Student: The target is the CI repressor from Hyphomicrobiales: MSTEPLPLTLVFKQAGSASELARRLKITPSAVLQWDKVPPTRVLEVERITGVSRHLLRPDIFGARPIEGVSA

The starting antibody Fv, numbered sequentially along each chain, is: VH: EVQLVQSGAEVKKPGSSVKVSCKASGYTFTDYDISWVRQAPGQGLEWMGEIDPEDGTAYYAQKFQGRVTITADESTSTAYMELSSLRSEDTAVYYCARGPSSYYDDPSYWGQGTLVTVSS VL: NFMLTQPHSVSESPGKTVTISCTRSSGSITDQSVQWYQQRPGSAPTTVIYRSSNRPSGVPDRFSGSIDSSSNSASLTISGLKTEDEADYYCQSVDDDLDELVFGGGTKLTVL

Here is the predicted structure of the unmutated complex.
Amino acid sequence: MSTEPLPLTLVFKQAGSASELARRLKITPSAVLQWDKVPPTRVLEVERITGVSRHLLRPDIFGARPIEGVSA
Amino acid sequence: EVQLVQSGAEVKKPGSSVKVSCKASGYTFTDYDISWVRQAPGQGLEWMGEIDPEDGTAYYAQKFQGRVTITADESTSTAYMELSSLRSEDTAVYYCARGPSSYYDDPSYWGQGTLVTVSS
Amino acid sequence: NFMLTQPHSVSESPGKTVTISCTRSSGSITDQSVQWYQQRPGSAPTTVIYRSSNRPSGVPDRFSGSIDSSSNSASLTISGLKTEDEADYYCQSVDDDLDELVFGGGTKLTVL
């Protein structure tokens, strides 16, 4: 069984910390730390802040990441 | 062992303020937020707000905005909650809690509670 | 904002199994972790389930938590009921629109 890093691990690393992400989103650190997934209403802002693709954050909403060489 | 020890019970008059303390031990105080939750007699749990002890930023439930002040003293590992303009409906047990974290895979831990009675 | 709805009370006999539901009114139950707290009379709440299905150290394995996405609910299941399990049980999740922790209304478990 392969272990993949959770998208939230990448999100927090790119933001610097959960607290820093919370500050930028203007929500509580406790709320962010209780996420299992980035909430739908936050996905695009989290992508903008962290550079982590919406397709990695919520593939159930935005679909899989487009394949290289296919028009966006 | 994570412990949160709160100050003792208080009896207050309407219009006054109360300040409850919550001393944390058994972990690095600045790594986790401290939430304050109250419970009126026979009622459920109600979140009041929290403090990030790392930078001192406090967050408040909309219902309590303007009446509650939450602070932390890193040097004593102690969080405080002050509720002003007390009314009889503020009679409750007030708890501090270290919040849970999915990311850190940690449960929440609760203080023993502080009964505040506001008598008219 | 949203609500977490629990039954007001449940009862069951020692040795049996009980399930306490916690239904989220809006937003997905699967996006935020669900905690379950046990509160015995006169005592502070203690965690029996966190991260929807995990048990803290010291909590017996007869306590389990689960998520049902189709009904948008979480459940606490207690098997092999003991009289010491008689308590109030609260579920908890997060309202990320209001930056608030949200508790269910609580369920009184009676073991008869």

All structures and binding outcomes here are computed predictions, with nothing measured in an assay.

What does the first step, VH Asp52Met/VL Asp96Gly, do?

Tutor: The pair is about level with the start by the score. In CDR-H2, Met52 still rests against target Pro29 but loses the aspartate's hydrogen bond to Ser19. In CDR-L3, Gly96 gives up contact with target Pro39 and a backbone hydrogen bond to Arg42. VL Asp97 gains a hydrogen bond to target Thr41, which may partly compensate. The start remains the current lead.

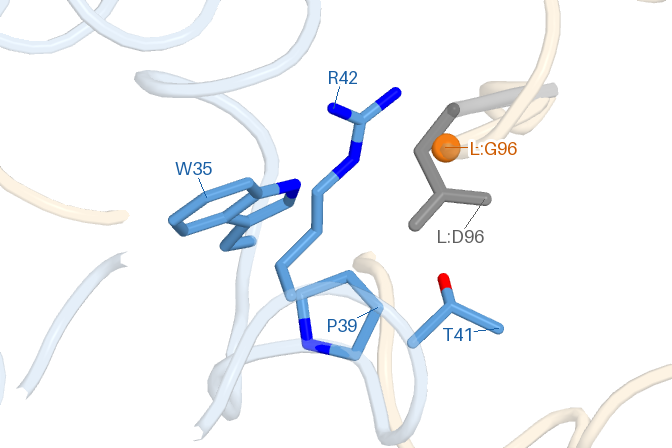
VL Asp96Gly, with the old residue in gray, the new one in orange, and target Trp35, Pro39, Thr41 and Arg42 in blue. Each close-up shows one of several predicted models, with close polar atoms joined by dashes; only those that persist from model to model count as bonds in the text.

Student: What about VL Gln32Ser, in CDR-L1?

Tutor: It is predicted to diminish binding. The glutamine brushes target Ala31, Pro39 and the stretch from Gln34 to Lys37, whereas the serine variant has no reliable placement on the target. Those light contacts may add up, and serine may be too short to preserve them.

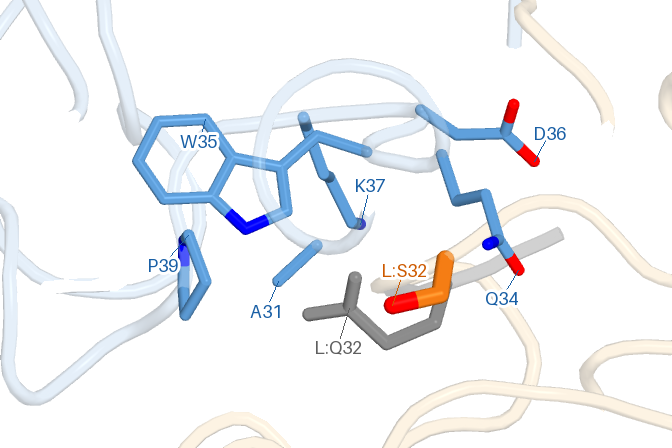
VL Gln32Ser beside target Ala31, Gln34, Trp35, Asp36, Lys37 and Pro39.

Student: And VL Leu101Met, in CDR-L3?

Tutor: That mutation is inferior by the score. The leucine only grazes target Gln34, and the arrangement with methionine is uncertain. Both side chains are hydrophobic, and so faint a contact does not explain the loss.

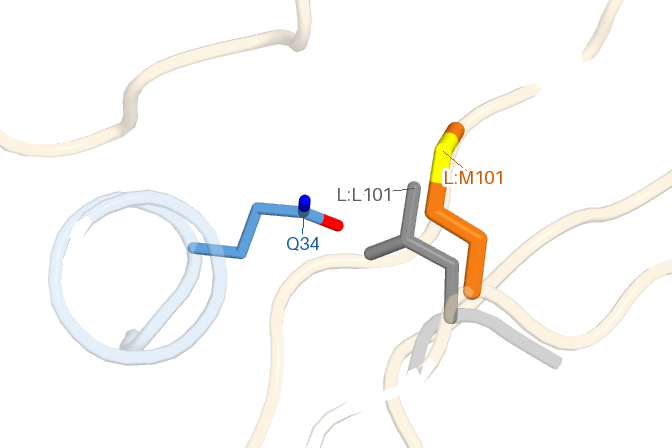
VL Leu101Met next to target Gln34.

Student: How does VL Ser52Glu, in CDR-L2, fare?

Tutor: Predicted binding is essentially unchanged. The serine hardly reaches target Asp36, while glutamate brings a negative charge close to that acidic residue. Any repulsion seems to be tolerated, but the current lead stays.

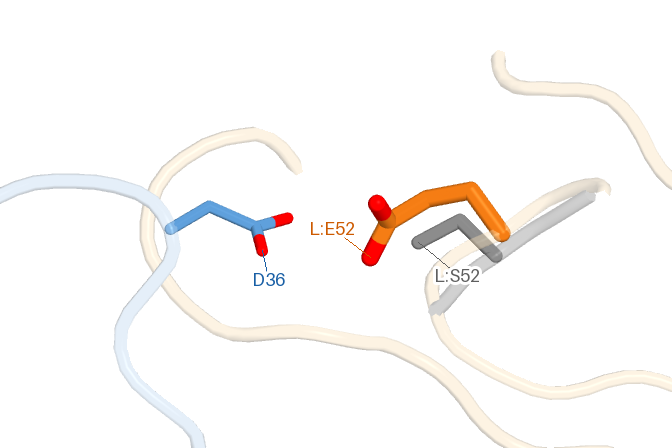
VL Ser52Glu next to target Asp36.

Student: What happens with VH Glu50His, in CDR-H2?

Tutor: It is predicted to diminish binding sharply. The glutamate lies against target Thr28 and hydrogen bonds to both the backbone and side chain of Ser30, near the start of a helix. The histidine variant cannot be placed with confidence. A carboxylate suits the exposed backbone NH groups at a helix start, and a bulkier ring probably cannot reproduce that geometry.

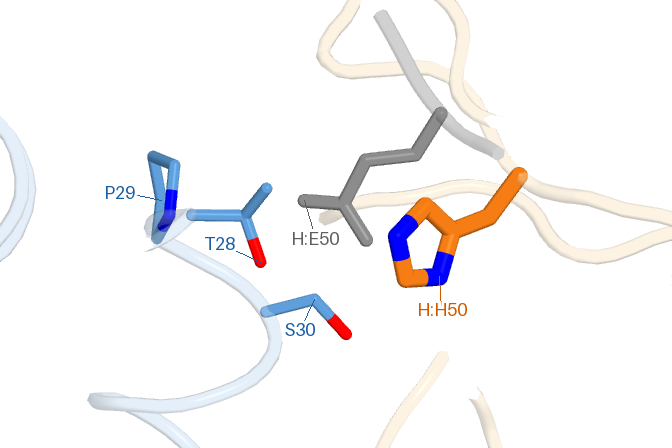
VH Glu50His with target Thr28, Pro29 and Ser30.

Student: What does VL Asp99Gln do in CDR-L3?

Tutor: By the score, it roughly ties with the current lead and is not kept. Glutamine retains the contact with target Ile27 and adds hydrogen bonds to the backbone and side chain of Thr28. VL Asp96 also gains a salt bridge to target Arg42. Extra polar contacts need not pay off, perhaps because they replace bonds to water.

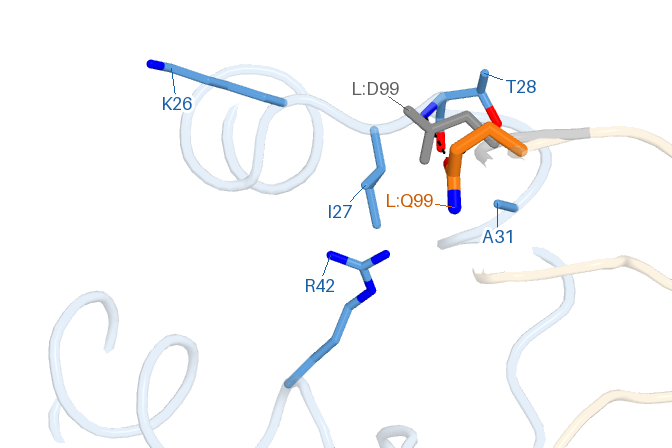
VL Asp99Gln among target Lys26, Ile27, Thr28, Ala31 and Arg42.

Student: How about VH Asp52Met/Glu54Leu, both in CDR-H2?

Tutor: Together they are inferior by the score. Asp52 hydrogen bonds to target Ser19 and touches Pro29, while Glu54 just skims Ser19. With both acids made hydrophobic, no dependable complex emerges. Met52 is tolerated in the first step, which casts suspicion on Leu54 or on losing both charges, but neither mutation appears alone.

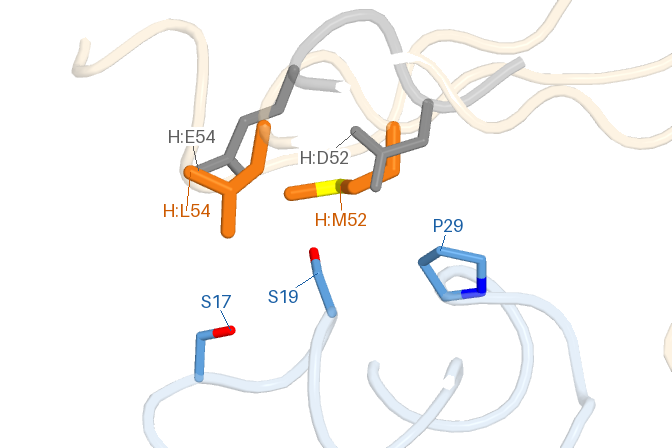
VH Asp52Met/Glu54Leu near target Ser17, Ser19 and Pro29.

Student: And VH Asp33Tyr/Tyr59Ser, spanning CDR-H1 and CDR-H2?

Tutor: This step is predicted to diminish binding. Asp33 touches target Pro29, and Tyr59 lies across target Ile27, Thr28 and Pro29. The new contacts are too uncertain to describe. Serine probably cannot replace that broad aromatic surface, and a tyrosine at VH 33 may crowd the site, so either could be responsible.

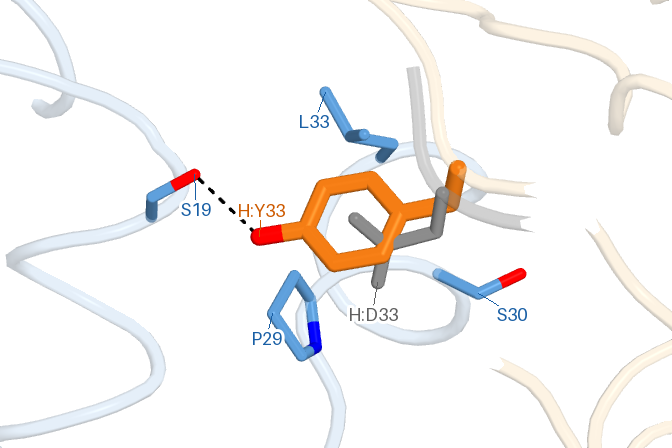
VH Asp33Tyr with target Ser19, Pro29, Ser30 and Leu33.

Student: What comes of VH Asp33Leu/Glu50Asn?

Tutor: The variant is inferior to the current lead by the score. It replaces the residue against target Pro29 and the one bonded to target Ser30, leaving the binding mode unresolved. Asparagine is shorter than glutamate and uncharged, so it may miss those hydrogen bonds, though the leucine could also contribute.

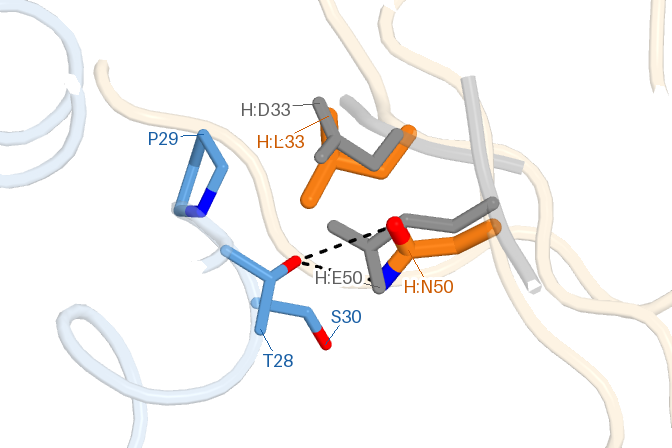
VH Asp33Leu/Glu50Asn facing target Thr28, Pro29 and Ser30.

Student: And VH Glu50Ser on its own?

Tutor: Serine is also predicted to diminish binding. There is no trustworthy structure for it, but its small hydroxyl side chain probably cannot span the distance to target Thr28 and Ser30. Taken with histidine and asparagine, this suggests that the site favors glutamate's combination of reach and carboxylate.

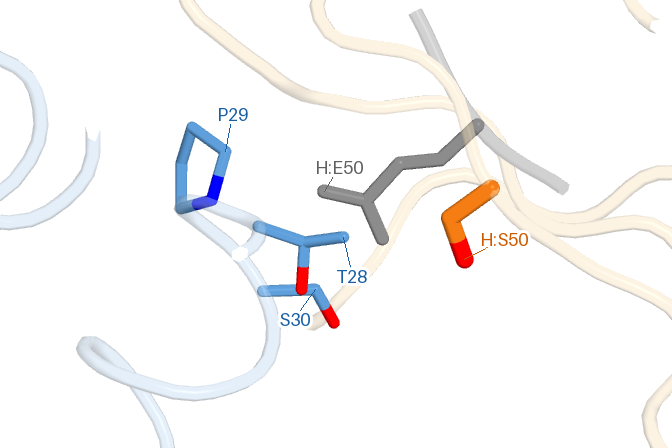
VH Glu50Ser beside target Thr28, Pro29 and Ser30.

Student: What about VL Gln35His, in CDR-L1?

Tutor: It comes out inferior by the score. The glutamine hydrogen bonds to target Gln34, and with histidine the docking becomes doubtful. Histidine can form hydrogen bonds too, but its rigid ring may not put a donor or acceptor where the flexible amide does.

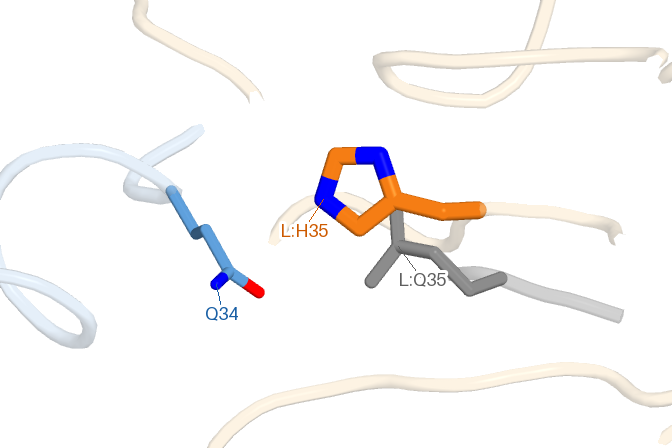
VL Gln35His next to target Gln34.

Student: How does VH Ser101Gly/VL Gln32Asn, in CDR-H3 and CDR-L1, turn out?

Tutor: It is predicted to boost binding greatly and becomes the current lead. Gly101, like the serine, only grazes target Leu33. Asn32 lightly touches target Gln34, Trp35 and Asp36, a narrower patch than before.

The larger changes lie elsewhere. VH Asp52 and Glu54 gain salt bridges to target Arg23, and the framework residue VH Trp47 meets target Thr28. Meanwhile, CDR-H3 loses packing against target Gln34 and Phe12 and a backbone hydrogen bond with Leu33. A more flexible glycine and a shorter amide may let the Fv settle differently, but neither mutation can be credited alone.

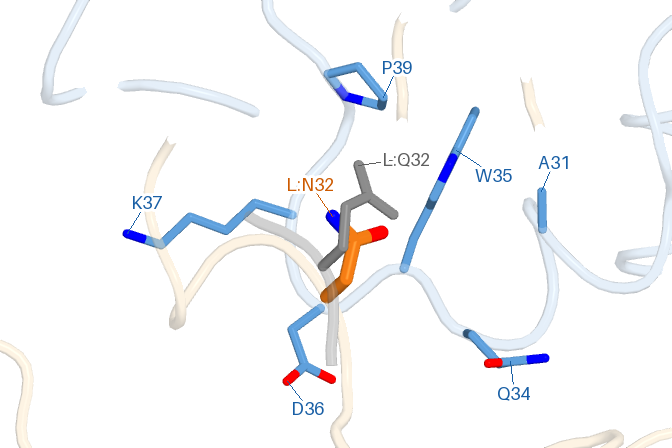
VL Gln32Asn among target Ala31, Gln34, Trp35, Asp36, Lys37 and Pro39.

Student: On that background, what does VL Asp31Tyr do in CDR-L1?

Tutor: It leaves predicted binding about the same, so the aspartate stays. Both residues make backbone hydrogen bonds with target Asp36 and Lys37. Tyrosine swaps a salt bridge to target Arg58 for a hydrogen bond and leans on Lys37. The backbone pairing may matter more here than the side chain.

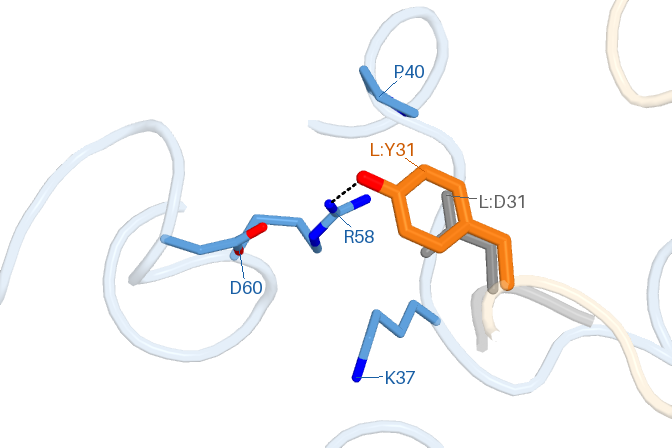
VL Asp31Tyr near target Lys37, Pro40, Arg58 and Asp60.

Student: And VL Ser33Lys, in the same loop?

Tutor: Lysine is superior by the score and joins the current lead. The serine hydrogen bonds to the backbone of target Gln34 and, through its own backbone, to Asp36. Lysine keeps the backbone pairing with Gln34, lies along that residue, bonds to the backbone of target Trp35, and forms salt bridges with Glu4 and Asp36. Its long, positive side chain seems well suited to these acids.

Nearby, VL Asp31 gains a salt bridge to target Lys37, while VL Arg51 loses its links to target Leu33 and Asp36.

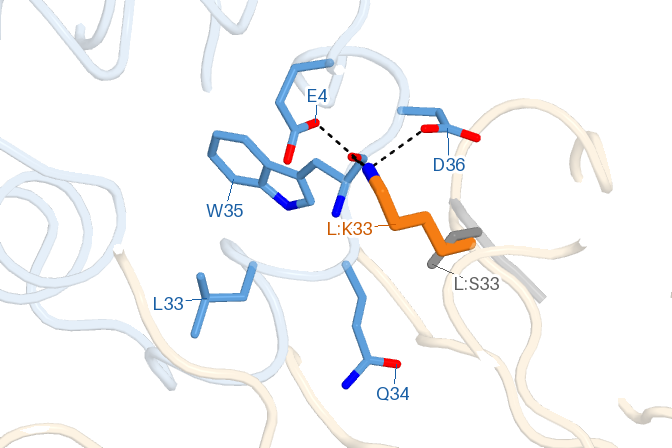
VL Ser33Lys with target Glu4, Leu33, Gln34, Trp35 and Asp36.

Student: What does VH Asp33Ala do in CDR-H1?

Tutor: It is predicted to boost binding and is carried forward. The aspartate sits against target Pro29, whereas alanine scarcely reaches Pro29 or Ser30. VH Glu50 and Asp52 now both press on that proline. Trimming the side chain may give them room and ease repulsion among the binder's acids. The earlier tyrosine and leucine also remove the charge, but they are bulkier and come with other mutations, so size and charge cannot be separated.

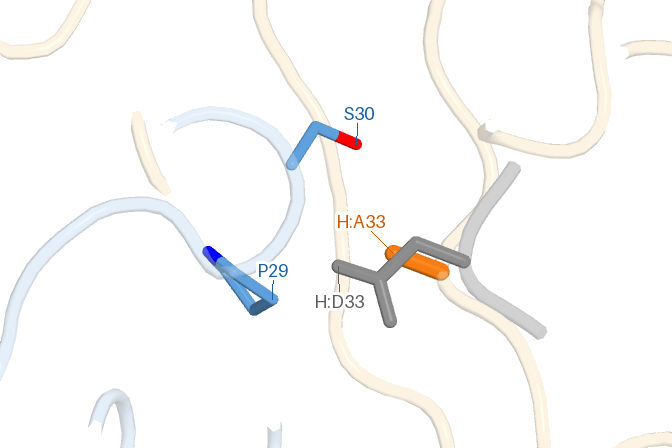
VH Asp33Ala beside target Pro29 and Ser30.

Student: Which design is best overall?

Tutor: The one carrying VH Asp33Ala/Ser101Gly and VL Gln32Asn/Ser33Lys. It is far superior to the start by the score, and its interface is predicted with confidence. Its sequence is: VH: EVQLVQSGAEVKKPGSSVKVSCKASGYTFTDYAISWVRQAPGQGLEWMGEIDPEDGTAYYAQKFQGRVTITADESTSTAYMELSSLRSEDTAVYYCARGPGSYYDDPSYWGQGTLVTVSS VL: NFMLTQPHSVSESPGKTVTISCTRSSGSITDNKVQWYQQRPGSAPTTVIYRSSNRPSGVPDRFSGSIDSSSNSASLTISGLKTEDEADYYCQSVDDDLDELVFGGGTKLTVL

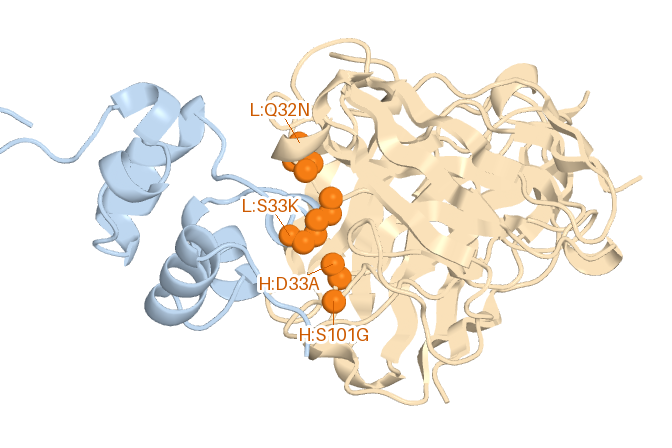
The whole final complex, with the target in pale blue, the binder in pale orange, and side chains that differ from the start as orange spheres.

Student: So what does this target want from a binder?

Tutor: The predictions favor a hold on two neighboring patches. Around target Ile27 to Ser30, they favor glutamate at VH 50 for hydrogen bonds to Ser30, aromatic packing from VH Tyr59 and Trp47, and a small, neutral residue at VH 33. Acids at VH 52 and 54 suit the nearby target Arg23.

Around target Gln34 to Lys37, they favor backbone pairing through VL 31 and 33, with a long, positive side chain at VL 33 to reach target Glu4 and Asp36. Glutamines at VL 35 and 92 hydrogen bond to target Gln34, and VL Val94 lies against it. Glycine at VH 101 and asparagine at VL 32 are favored as a pair.

The predictions argue against replacing VH Glu50, making both VH 52 and 54 hydrophobic, or combining bulk at VH 33 with loss of the VH Tyr59 ring. They also disfavor serine at VL 32, histidine at VL 35 and methionine at VL 101. VL 31, 52 and 99 tolerate the mutations tried, but added contacts there bring no clear gain in predicted binding.